GcvA is a transcriptional regulator from Pseudomonadota, and the sequence used here may cover just one domain.

Target: MSRSGAGLGALWTFAVAARHLSFAKAAVELDVTPAAVSSQIRAFEVRLGTRLFFRTSRSMKLTHAGEELLEATGGALRTIDEALHRAANTTQRKSFTVSSGSSFAAKWLVPRLPRFRQQFPDIDMRIDISDTLADFSRQEVDIAIRFGRGAYAGLRSDRLFVEDVFPICSPQLLHGPIPLREPNDLQYFTLIHLDWHSQDSMWPDWRMWLMAAKADKPDPTRGLHFSQSIMTLQAAVDGQGVALGNTSLVGDDLAAGRLVRPFDLSLKIAPEFAYHLVAPRAKADKPMIKAFRDWMLAEIAGGKAV

Starting minibinder, 77 residues: SKKESALVFLEEAKSGGKTYKLFKIIKISDDDEENEKKIKKGIKLLEKFREKIENEDVSDEEFEELQEEYLEKVEKI

The site on GcvA comprises a strand (L265 to K268) with its flanking loops, a helix bearing R207, M208, M211 and A212, and a loop from S198 to P204. The starting binder pairs its first strand with the target strand and rests its second against the helix. All structures and binding outcomes here are computed, not measured. Each variant carries substitutions in the binder and is compared with the reference, the best design so far.

Problem: What does V8S+F23W+K27L+I28R do to the starting design?

Solution: Predicted binding is far weaker, so the start remains the reference. Originally, V8 touches target L267, F23 covers target M208 and M211, K27 hydrogen-bonds to the backbone of target A212, and I28 meets target K268. The variant cannot be placed reliably. A polar serine and a bulky tryptophan may disrupt the hydrophobic fit, but neither is tested alone.

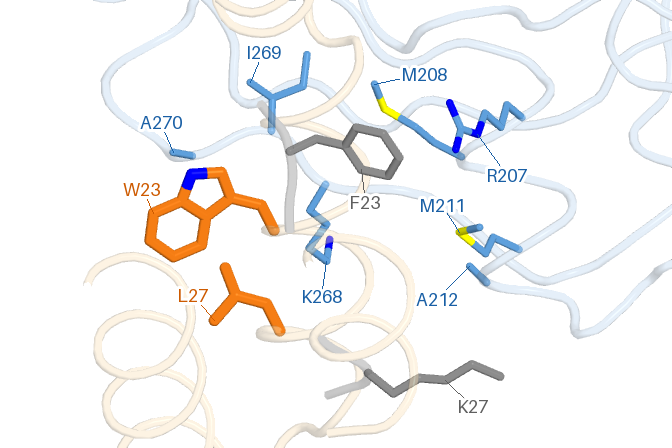
F23W and K27L laid onto the reference pose near target M208, M211 and A212, with old side chains gray, new ones orange and target residues blue. These views use one predicted model apiece and draw its polar contacts as dashes; some don't hold up in repeat predictions, and the text doesn't count them.

Problem: How does L7K+V8K+L10F+F23L fare?

Solution: It is discarded, with much weaker predicted binding and no dependable pose. In the reference, L7 lies against target K268, while L10 nestles among target M202, W203 and M208. The lysines would bring positive charge beside target K268 and the hydrophobic L267, a plausible penalty, while the other substitutions reshape two nonpolar contacts.

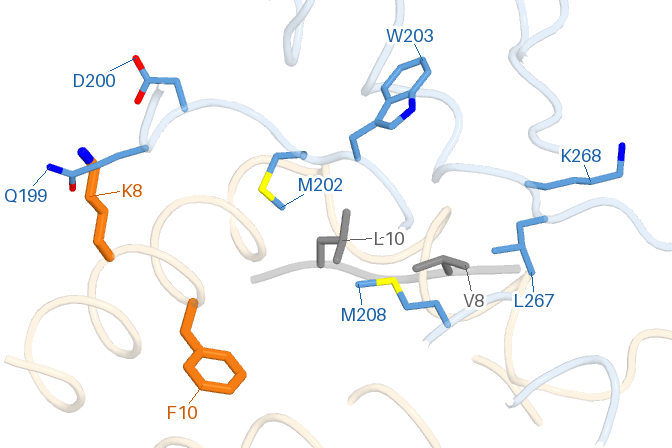
L10F and V8K laid onto the reference pose, with target M202, W203, M208 and L267.

Problem: What about L7Y+L10M?

Solution: Predicted binding is stronger, and this becomes the reference. Y7 keeps the contact with target K268. M10 retains leucine's three partners and adds target P204 and I269, perhaps because its longer, flexible chain follows the surface better. Binder I25 also gains target M211.

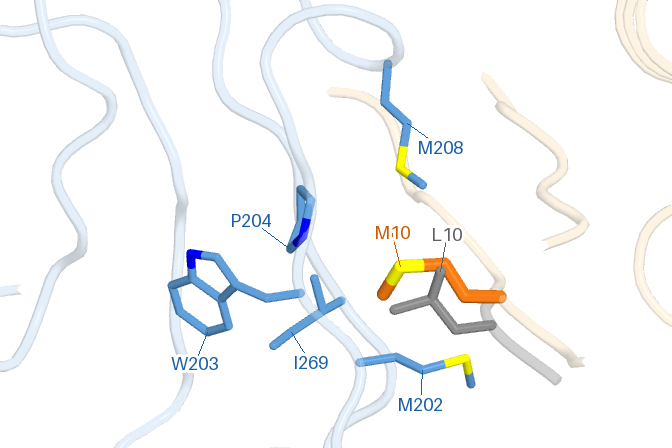
L10M among target M202, W203, P204, M208 and I269.

Problem: Where does E11M+E12R+K27Q+E68Q lead?

Solution: To stronger predicted binding, so all four are kept. E12 only grazed the target loop, whereas R12 hydrogen-bonds to its backbone at Q199 and lies against M202. Binder Q27 restores the bond to target A212, which K27 had lost, and Y7 gains one to the backbone of target A270. Binder M11 and Q68 make little or no contact. The new bonds may outweigh two losses: binder E64's salt bridge to target R207 and binder L71's contact with target M211.

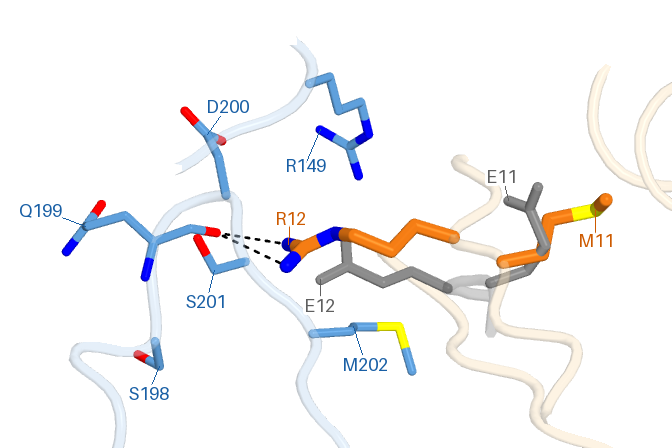
E12R and E11M beside target S198 to M202.

Problem: What follows from K21N+I28L?

Solution: The pair strengthens predicted binding and is carried forward. N21 touches target M202 as lysine did, and L28 largely withdraws from target K268. Any benefit may be indirect: binder R12 adds contacts with target D200 and S201, and binder F23 reaches M202.

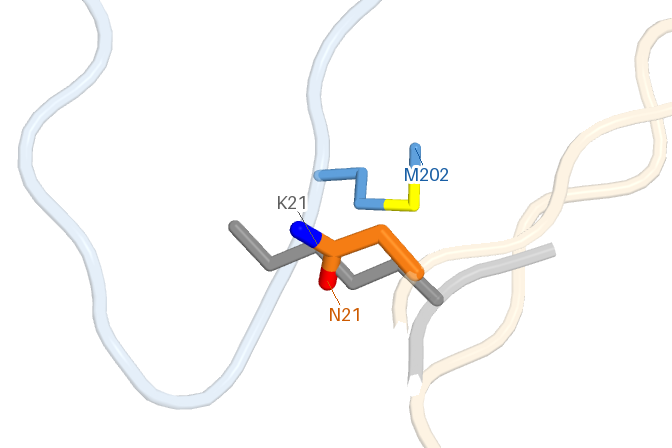
K21N next to target M202.

Problem: How does the interface respond to M10Y+R12Y?

Solution: Binding is predicted to be weaker, and the reference stands. Of methionine's five target partners, Y10 keeps only M202. Y12 touches target D200 but lacks arginine's hydrogen bonds to the backbone of S198 and S201. Rigid rings seem to suit this loop less well than flexible chains.

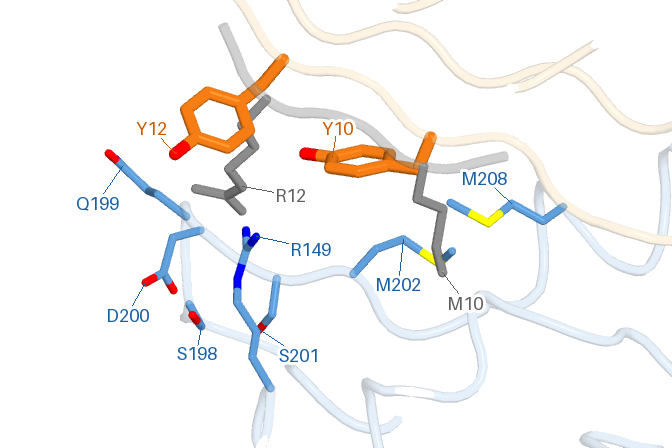
M10Y and R12Y with target S198 to M202 and M208.

Problem: What happens with A6L+Y7N+N21H+Q27M?

Solution: Predicted binding weakens sharply, so none is kept. In the reference, A6 pairs with the backbone of target S266 and K268, Y7 lies along K268 and I269, N21 touches M202, and Q27 bonds to A212. Leucine might crowd the paired strands, asparagine shortens the reach, and methionine cannot donate glutamine's hydrogen bond. Without a trustworthy pose, these remain guesses.

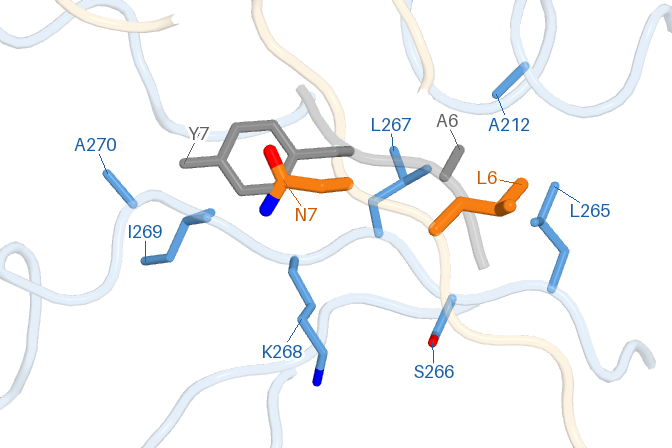
A6L and Y7N along target L265 to A270.

Problem: And K3H+Y7I+M10D+R12S?

Solution: This variant is dropped for far weaker predicted binding. D10 and S12 lose hold of the target, the binder shifts, and V8 loses its backbone bond to target K268. I7 still packs but cannot make tyrosine's bond to target A270. New contacts, including H3's hydrogen bonds to target R261 and D264, do not compensate. A charged aspartate facing a hydrophobic patch is a likely contributor.

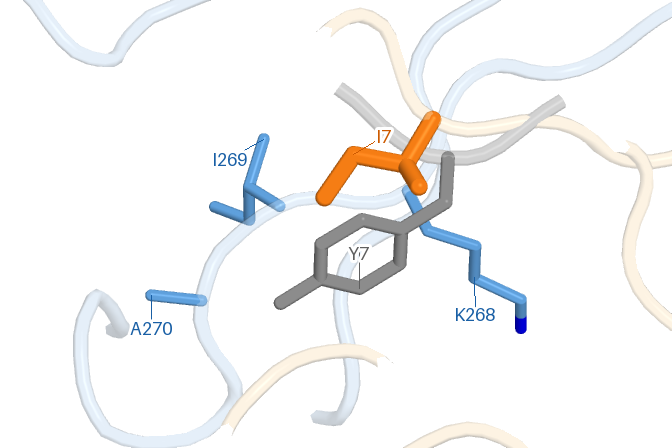
Y7I beside target K268, I269 and A270.

Problem: What is the effect of E4R+K18R+K37R+S59D?

Solution: Stronger predicted binding makes this the reference. R4 keeps glutamate's contacts with target L265 and S266 and adds packing and a backbone bond with D264, extending the strand pairing. A positive residue may also suit that acidic neighbor. The other three make no lasting target contact, though their contribution cannot be excluded.

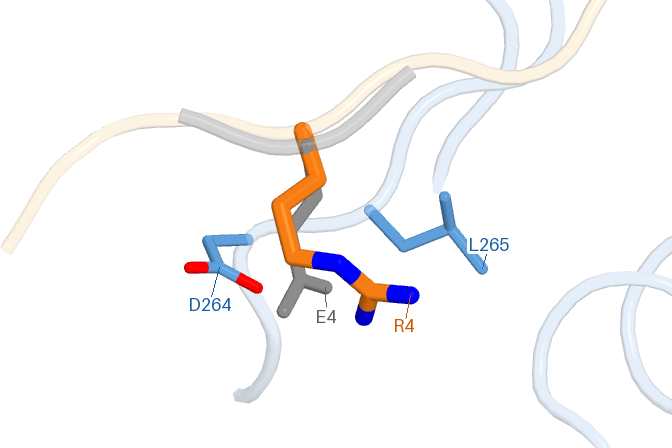
E4R with target D264 and L265.

Problem: What do the charge reversals K3E+K48E bring?

Solution: Predicted binding is essentially unchanged, and the reference stays. E3 turns a like-charge encounter with target R261 into a salt bridge, while position 48 remains off the interface. An exposed salt bridge may gain little because water competes for both charges.

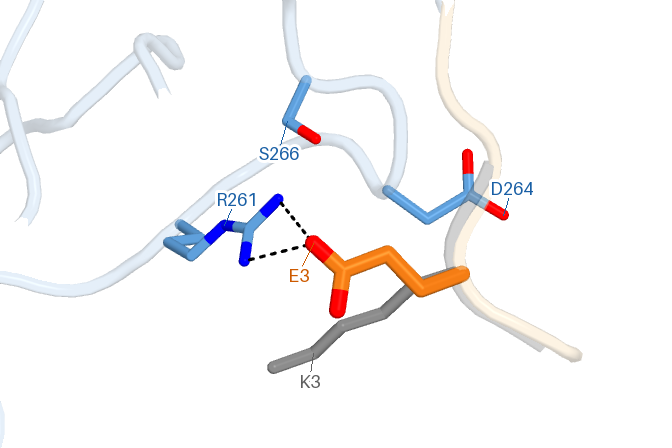
K3E near target R261, D264 and S266.

Problem: How does Y7G+L22S compare?

Solution: Its predicted binding is weaker, so it is set aside. Glycine gives up tyrosine's packing against target K268 and I269 and its bond to A270, and may loosen the strand. Binder V8 and F9 pick up contacts with A270, apparently not enough. Binder position 22 only brushes target M202 either way.

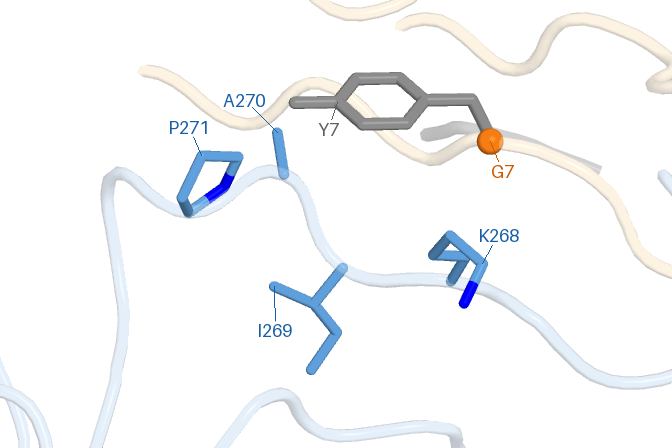
Y7G alongside target K268 to P271.

Problem: What comes of S5Q+A6G+Y7S+F23V?

Solution: Much weaker predicted binding leaves the reference in place. There, binder residues 5 to 7 all engage target K268, and F23 spans target M202, R207, M208 and M211. No reliable pose emerges for the variant, but removing two rings and adding a flexible glycine could undermine both strands' grip.

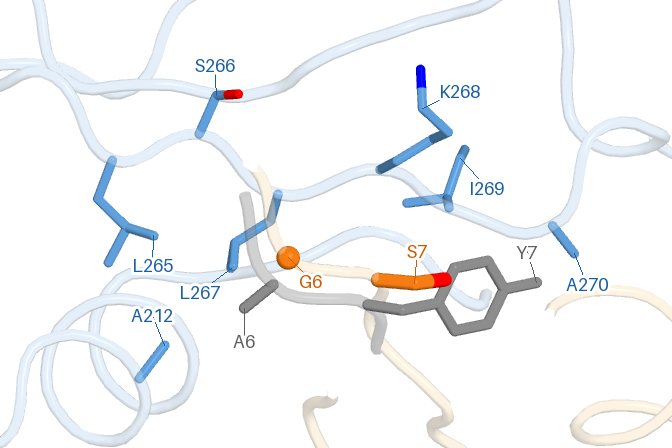
A6G and Y7S opposite target L265 to A270.

Problem: How does K24L+R50K+V74A turn out?

Solution: Predicted binding is stronger, and all three are adopted. Binder R50, on the first helix, sat near the likewise positive target R149. K50 makes no persistent contact, which may ease repulsion, and neither do L24 and A74. Elsewhere, binder V8 gains target M208 and R12 gains Q199, while F23 loses M202. The contacts offer only a partial explanation.

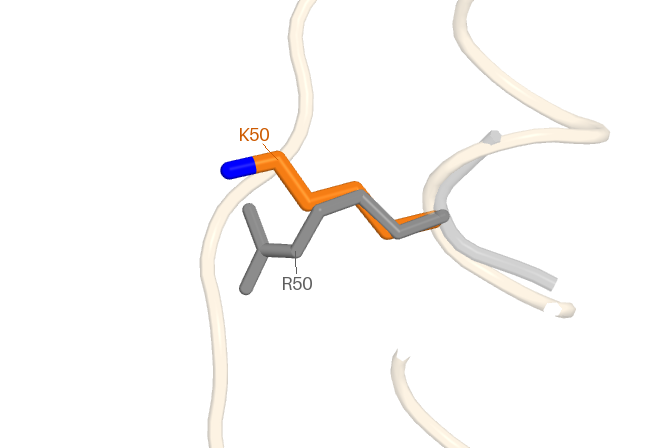
R50K with the earlier binder laid onto the variant's pose, and no target residue near enough to draw.

Problem: What does V8I+E64V change?

Solution: Predicted binding holds about level, so neither is retained. I8 matches valine's contacts with target M208, L267 and K268, although binder I25 loses M208. V64 gives up only a glancing contact with target R207.

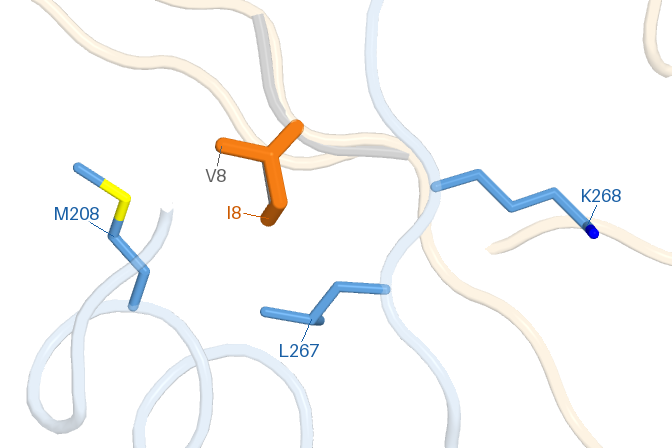
V8I beside target M208, L267 and K268.

The best design overall is the reference reached with K24L+R50K+V74A. It has a confidently modelled interface and far stronger predicted binding than the start.

Final sequence: SKKRSAYVFMMRAKSGGRTYNLFLIIQLSDDDEENERKIKKGIKLLEKFKEKIENEDVDDEEFEELQQEYLEKAEKI

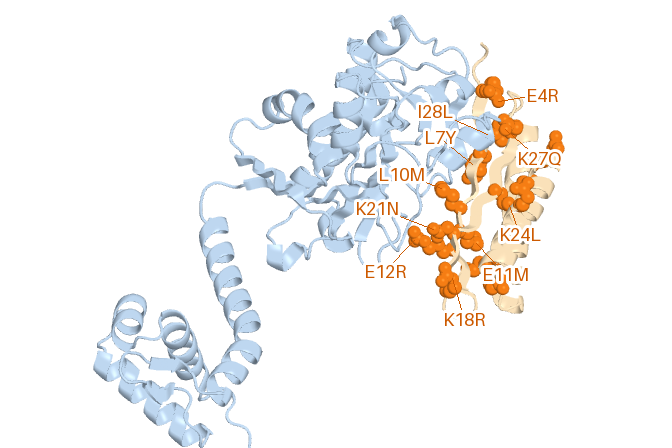
The final complex, with the target pale blue, the binder pale orange and side chains that differ from the start as orange spheres.

For this target, the predictions favor a binder strand whose positions 4, 6 and 8 pair with the backbone of target D264, S266 and K268. Along it, they favor arginine at 4, small alanine at 6, tyrosine at 7 for both packing and hydrogen bonding, and valine or isoleucine at 8. Flexible methionine at 10 fits the hydrophobic patch around target W203, and arginine at 12 bonds to the adjoining loop. On the second strand, nonpolar F23 and I25 cover the target helix, with polar Q27 bonding to target A212.

The designs with weaker predicted binding suggest avoiding polar or charged residues at 8, rings or an acid at 10, and the loss of Y7, R12 or F23. Because the substitutions always come in groups, each of these preferences is an inference.